Designing a minibinder against a DUF721 domain-containing protein

The surface this binder covers is a mostly helical stretch of the DUF721 domain-containing protein from Luteibaculum oceani, where aliphatic and aromatic side chains lie among charged ones. The binder is a helical protein of 86 residues. All complexes here are modeled, and all binding outcomes are predicted from them, not measured.

Target sequence: MLFTLSIKRQNSEPLGAVIKRLLKAYRLNDKYYKVAIEEEWKQLMGPLITKHTESIYYKEGKLVIKLSSAVLRQELSFGKEKIMRSINKALGEPIIKTVELR

Starting binder: DEEENLSAEELLKILKDIIEGAKPKSEEARKKALKFAKRLKREFISQKDEKGFASFMKALRIFKKIYKKDKDKAEALKFIIEELEK

Structure prediction before any mutation:
Amino acid sequence: MLFTLSIKRQNSEPLGAVIKRLLKAYRLNDKYYKVAIEEEWKQLMGPLITKHTESIYYKEGKLVIKLSSAVLRQELSFGKEKIMRSINKALGEPIIKTVELR
Amino acid sequence: DEEENLSAEELLKILKDIIEGAKPKSEEARKKALKFAKRLKREFISQKDEKGFASFMKALRIFKKIYKKDKDKAEALKFIIEELEK
Repeated sequence: MLFTLSIKRQNSEPLGAVIKRLLKAYRLNDKYYKVAIEEEWKQLMGPLITKHTESIYYKEGKLVIKLSSAVLRQELSFGKEKIMRSINKALGEPIIKTVELR
Repeated sequence: DEEENLSAEELLKILKDIIEGAKPKSEEARKKALKFAKRLKREFISQKDEKGFASFMKALRIFKKIYKKDKDKAEALKFIIEELEK
């Protein structure tokens, strides 16, 4: 998704900004983004890599992905920055600051 | 109103009503939440904003997963999502 949340109306705030205000009011930021990242990870990496993804952890900009295959971990480590940028672009904002593969 | 401008405050209220109505103990509250969700859908359609609607649906699915341990709320969100997909 390219993939900014917006409603194109005069005098209206984009939907993405409204969602951010809602998340802040309910203190749901980390939970929301963890789920959003999990969805984007599945779409970005496909079924093989998703099958080997043991867990995903996200808090305050730090993304940690635990993989069950050392070969995949090695291969994906070369693309950590590209993974981060792709997910951030899909979410429309830079919520991931660091990526760790374990 | 002049109208048809959906202000940030109105949009926030609609989203809150959908999410809070997705925790209904009665069918009446669920119908009200669906009414708000359908109003927002019509607004995206009238603006020809398919990407906005897709993003709205994605947000609802994410909220359903956030509240997966609150089965009443998750089921109500599932109902609303399914009705909007028709």

Each mutant is made from the best design so far and compared with it. Mutated positions always belong to the binder.

Does Q to D at position 47 hurt binding?

Prediction: Yes, binding is expected to suffer. The mutation puts a negative charge in the binder's second helix. Neither the start nor the mutant docks convincingly, so no contact explains the difference.

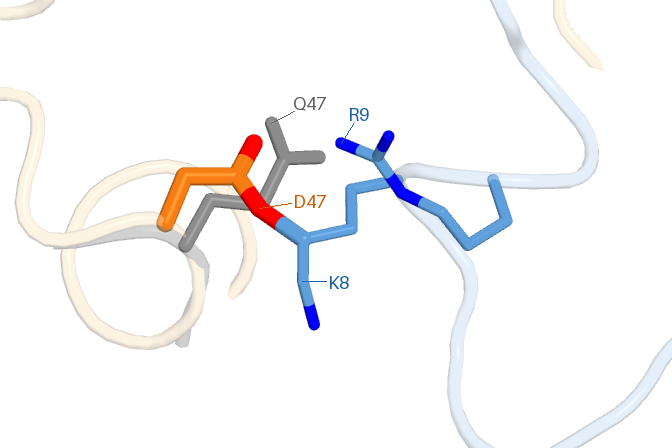
Q to D at position 47 near target K8 and R9, with the old binder laid onto the new pose, the old side chain gray, the new one orange and target residues blue. Throughout, dashed lines are the polar contacts of just the one model drawn; the text goes by what most predictions agree on, which may be fewer bonds.

Is the mutant with A to K at position 59 a stronger binder?

Prediction: No, it is modeled as weaker. A long, charged side chain replaces a tiny one in the third helix and may not fit, though both placements are too uncertain to tell. The starting design stays.

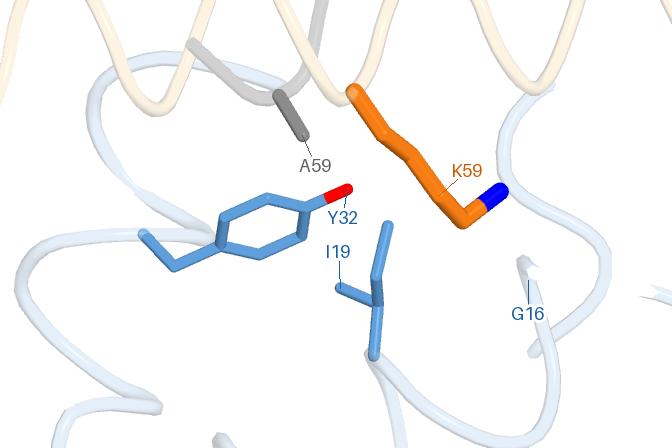
A to K at position 59, with target G16, I19 and Y32.

With F to I at position 63, would the binder hold on more firmly?

Prediction: Yes, more firmly in the model. A credible complex now appears, with the binder's I63, in the third helix, resting against target L23. A compact, branched side chain probably fits this hydrophobic spot better than a ring. This becomes the best design so far.

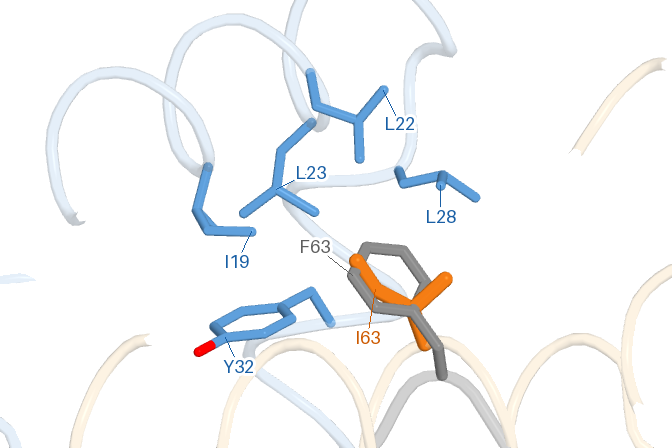
F to I at position 63, with target I19, L22, L23, L28 and Y32.

Which way, if any, do F to L at position 44 and I to Y at position 63 move binding?

Prediction: Sharply downward in the model. Binder F44, in the second helix, lies against target L15, and I63 against target L23, but the mutant has no reliable placement. Another ring at 63 may be too bulky, although the smaller side chain at 44 could also be responsible.

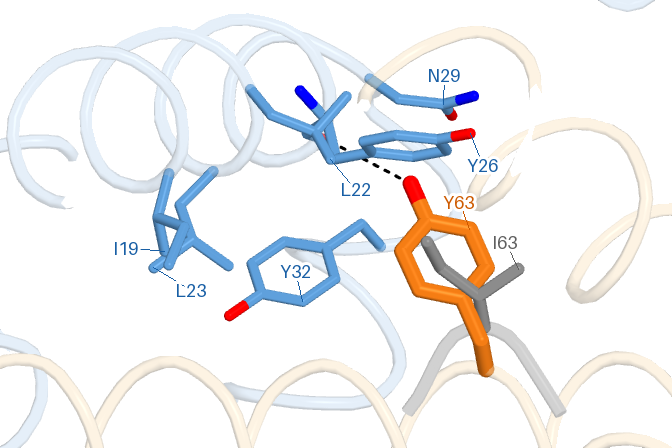
I to Y at position 63, with target I19, L22, L23, Y26, N29 and Y32.

A quick check on Y to F at position 67: gain, loss or wash?

Prediction: A computed gain. Both rings sit against target L28 from the binder's third helix. Removing the hydroxyl plausibly spares a polar group from a greasy setting. F67 is carried forward.

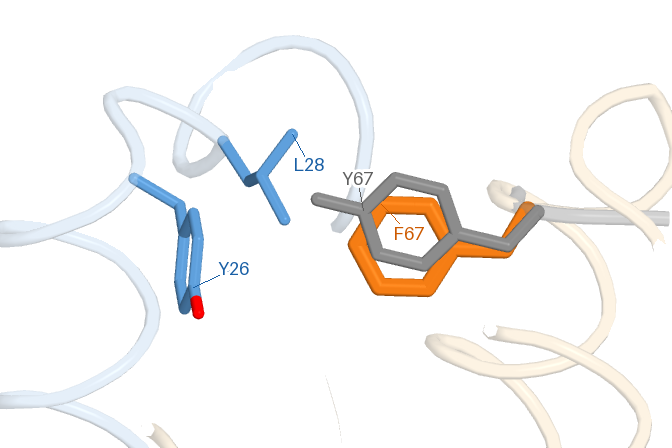
Y to F at position 67, with target Y26 and L28.

Do A to E at position 8, E to D at position 9 and K to N at position 65 hurt binding?

Prediction: Yes, it is expected to suffer. In the first helix, A8 only grazes target V18 and R21, whereas E8 meets target A17 and V18 and pairs with R21. Position 9 keeps its salt bridge to R21. In the third helix, however, K65's bridge to target E39 gives way to N65 brushing target V35. That loss may outweigh the additions, but the mutations are not separated here.

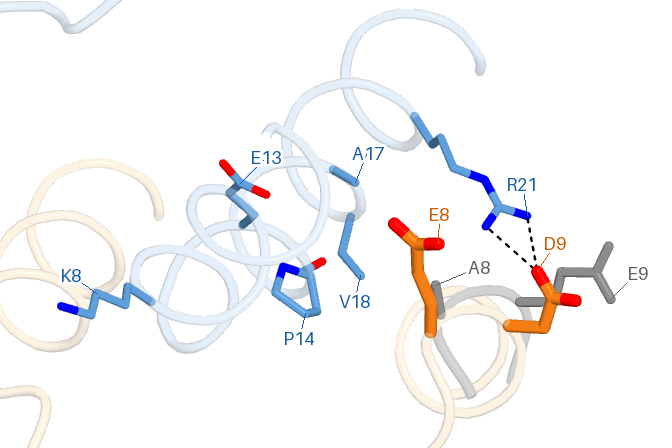
A to E at position 8 and E to D at position 9, with target A17, V18 and R21 among the residues drawn.

Is the mutant with E to Y at position 20, F to L at position 56 and I to N at position 66 a stronger binder?

Prediction: No, it is modeled as far weaker. Beforehand, binder E20 lies against target Y26 and hydrogen-bonds to it, F56 meets target I19, and I66 meets target K31 and Y32. The mutant no longer docks convincingly. Losing an acid, shrinking a hydrophobe and making another polar could each contribute.

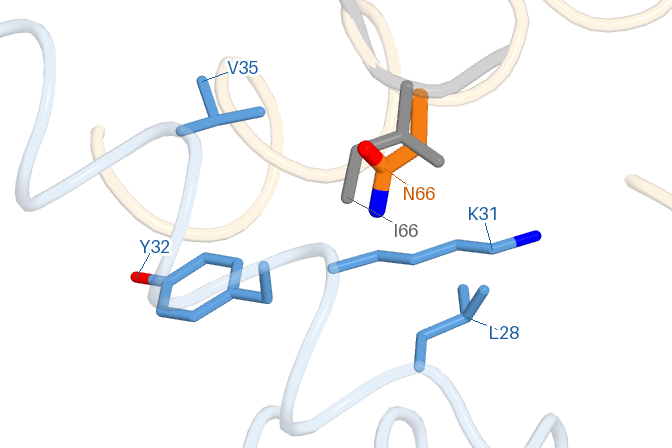
I to N at position 66, with the mutant laid onto the earlier pose beside target L28, K31, Y32 and V35.

With L to K at position 11 and I to L at position 66, would the binder hold on more firmly?

Prediction: Yes, a firmer hold is expected. K11, in the first helix, keeps leucine's contact with target V18, presumably through its carbon chain. L66 adds target L28 to K31 and Y32. Elsewhere, binder K16 gains target A25, while binder I19 loosens from target L22. Both mutations are kept, and neither can be credited alone.

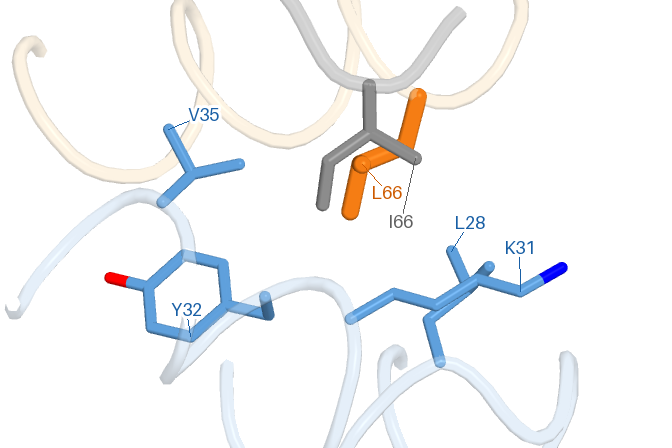
I to L at position 66, with target L28, K31, Y32 and V35.

Which way, if any, does E to D at position 9 move binding?

Prediction: The computed binding stays about put. In this design E9 only brushes target R21, and the shorter D9 forms a salt bridge with it. Exposed charge pairs compete with water, which may be why this adds little. E9 stays.

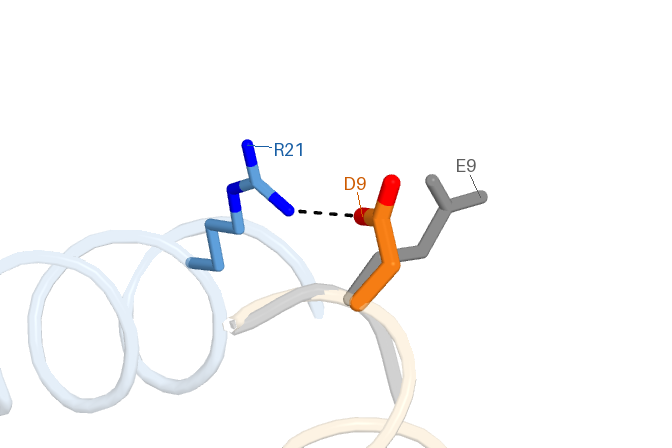
E to D at position 9, with target R21.

S to N at position 7: gain, loss or wash?

Prediction: A wash in the model. Both are small polar residues, and neither makes lasting contact with the target from this loop. The mutation is not kept.

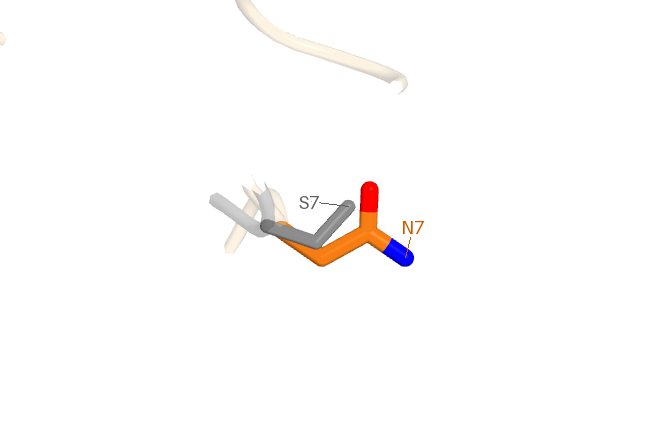
S to N at position 7, with the old binder laid onto the new pose and no target residue close enough to draw.

Does I to F at position 19 hurt binding?

Prediction: Yes, it is expected to suffer badly. Binder I19, in the first helix, lightly touches target L22 and Y26. F19 presses against L22, but the binder shifts, so its K16 leaves target A25 and its F67 leaves target Y26. The ring seems to win one contact by displacing others.

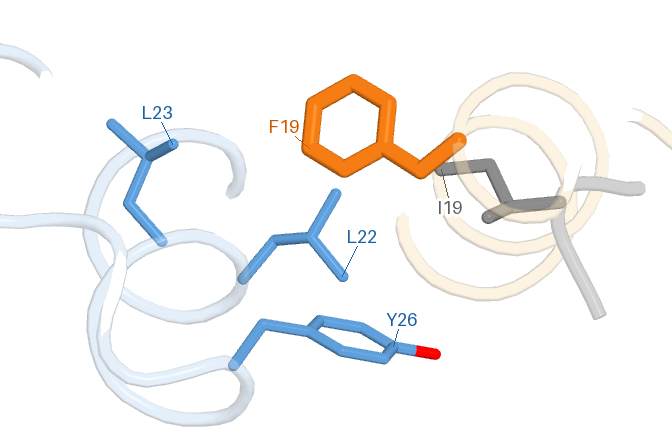
I to F at position 19, with target L22, L23 and Y26.

Is the mutant with N to D at position 5 and L to I at position 66 a stronger binder?

Prediction: No, it is modeled as weaker. The loop residue at 5 loses a faint contact with target N11, and I66 keeps target K31 and Y32 but no longer reaches L28. Either loss might matter.

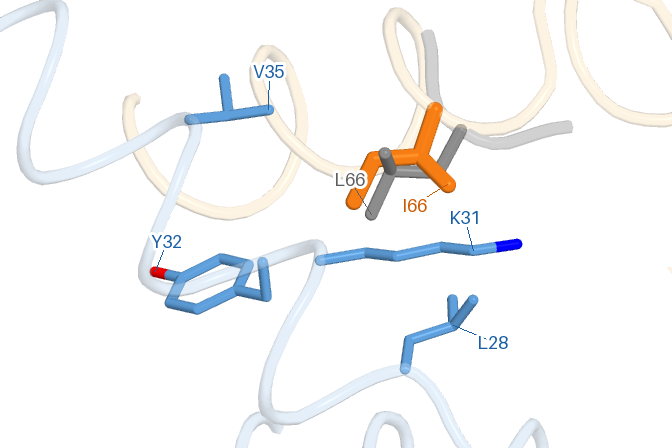
L to I at position 66, with target L28, K31, Y32 and V35.

With K to A at position 58, would the binder hold on more firmly?

Prediction: No, less firmly in the model. K58 reaches from the third helix to form a salt bridge with target E40, whereas alanine makes no lasting contact. As a lone mutation, this suggests the charge pair is useful.

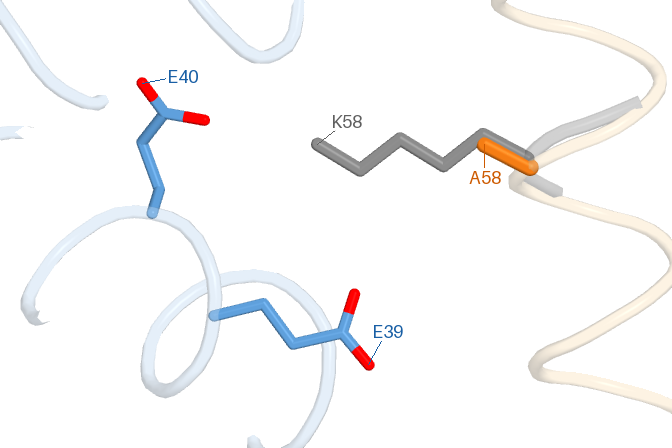
K to A at position 58, with target E39 and E40.

Which way, if any, do L to E at position 12 and E to V at position 20 move binding?

Prediction: Steeply downward in the model. Binder L12 nestles against target R21 and L22, and E20 hydrogen-bonds to target Y26. The mutant has no dependable placement. A charge beside L22 is probably costly, and valine's side chain cannot hydrogen-bond, so either mutation may be to blame.

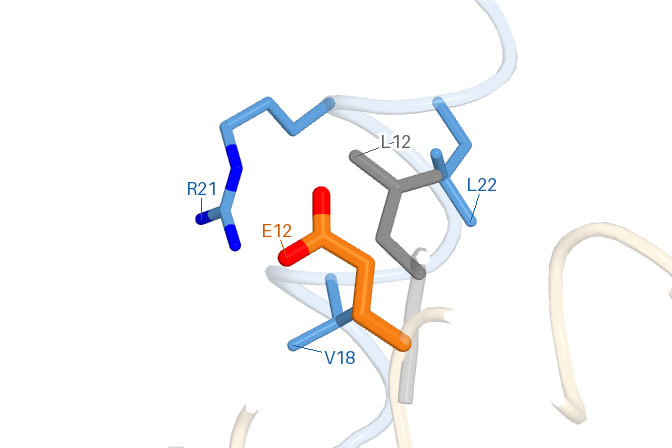
L to E at position 12, with target V18, R21 and L22.

S to T at position 7, L to I at position 12 and L to A at position 15: gain, loss or wash?

Prediction: A large computed loss. S7 is clear of the target, but both first-helix leucines rest on target L22, and L12 also meets R21. The mutant fails to settle into a credible complex. Reshaping one leucine and shortening the other likely leaves L22 poorly covered.

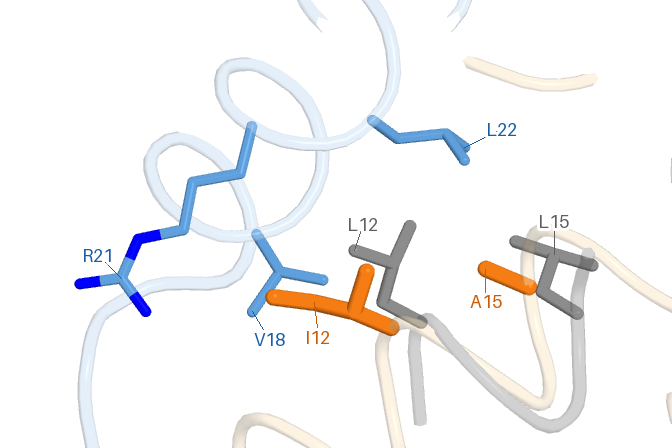
L to I at position 12 and L to A at position 15, with target V18, R21 and L22.

Do E to D at position 9, P to D at position 24 and L to I at position 66 hurt binding?

Prediction: No, they are expected to help. D9 turns a light touch on target R21 into a salt bridge, I66 this time retains target L28 along with K31 and Y32, and binder I19 settles back onto target L22. Position 24, in a loop, stays clear of the target. D9 alone is neutral and I66 also appears in a weaker mutant, so an indirect effect of D24 is possible but untested. All three are carried forward.

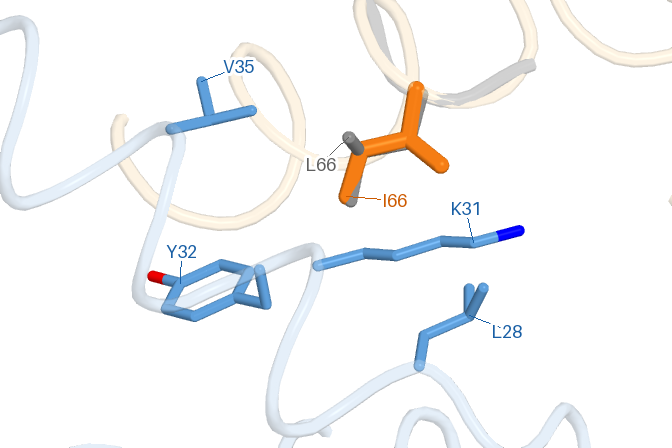
L to I at position 66, with the old binder laid onto the new pose beside target L28, K31, Y32 and V35.

Is the mutant with K to D at position 69 a stronger binder?

Prediction: No, it is modeled as weaker. The charge reverses in a loop just after the third helix. Neither residue holds a contact with the target, so contacts do not explain the drop.

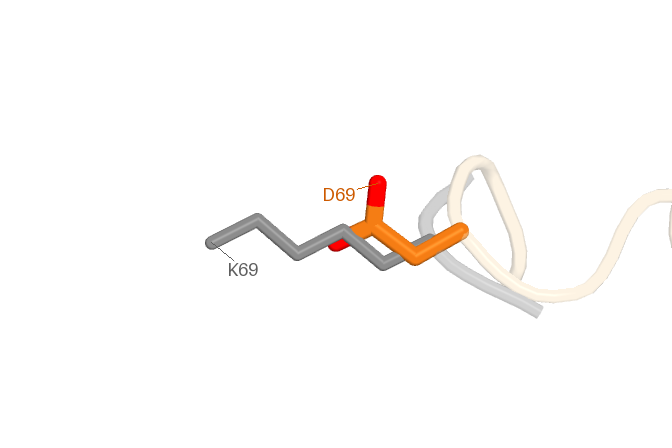
K to D at position 69, with no target residue close enough to draw.

With R to K at position 30 and A to L at position 76, would the binder hold on more firmly?

Prediction: No, a much looser hold is expected. These positions, in the second and fourth helices, stay off the target, yet the interface rearranges. Binder K16 gains target Y26 and F56 gains target L15, while I63 loses target I19 and Y32, and I66 loses target L28. The larger leucine may disturb the binder's own packing, though it is not tested alone.

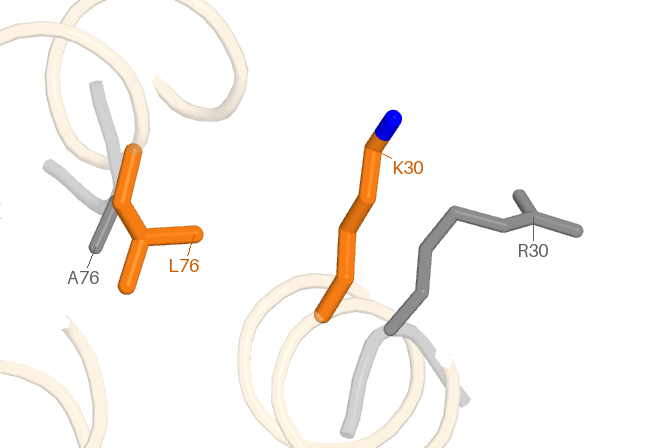
R to K at position 30 and A to L at position 76, with no target residue close enough to draw.

The best design overall carries E to D at position 9, L to K at position 11, P to D at position 24, F to I at position 63 and Y to F at position 67. It is predicted to bind far better than the start, with a confidently modeled interface.

Final binder: DEEENLSADEKLKILKDIIEGAKDKSEEARKKALKFAKRLKREFISQKDEKGFASFMKALRIIKKIFKKDKDKAEALKFIIEELEK

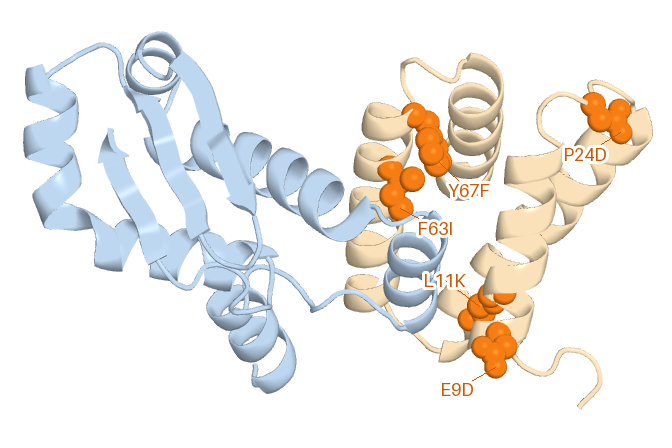
The whole final complex, with the target pale blue, the binder pale orange and side chains that differ from the start as orange spheres.

The predictions favor a binder that lays two helices across the target's hydrophobic patch. In the first, L12, L15 and I19 cover target L22, and E20 hydrogen-bonds to target Y26. In the third, F56, A59, I62, I63 and I66 spread over target I19, L23, L28, Y32 and V35, with F67 against target Y26 and L28. The clearest preferences are isoleucine over phenylalanine at 19 and 63, and phenylalanine over tyrosine at 67. Position 66 accommodates isoleucine or leucine.

At the rim, the models favor lysine at 58 facing target E40 and, less certainly, at 65 facing target E39. Either acid at 9 can pair with target R21. They argue against extra bulk at 19 and 63, and more tentatively against lysine at 59, a polar residue at 12 or 66, a shorter one at 15, and removing the acid at 20. Positions away from the target also need care, since aspartate at 69 and the paired mutations at 30 and 76 lower predicted binding without touching it.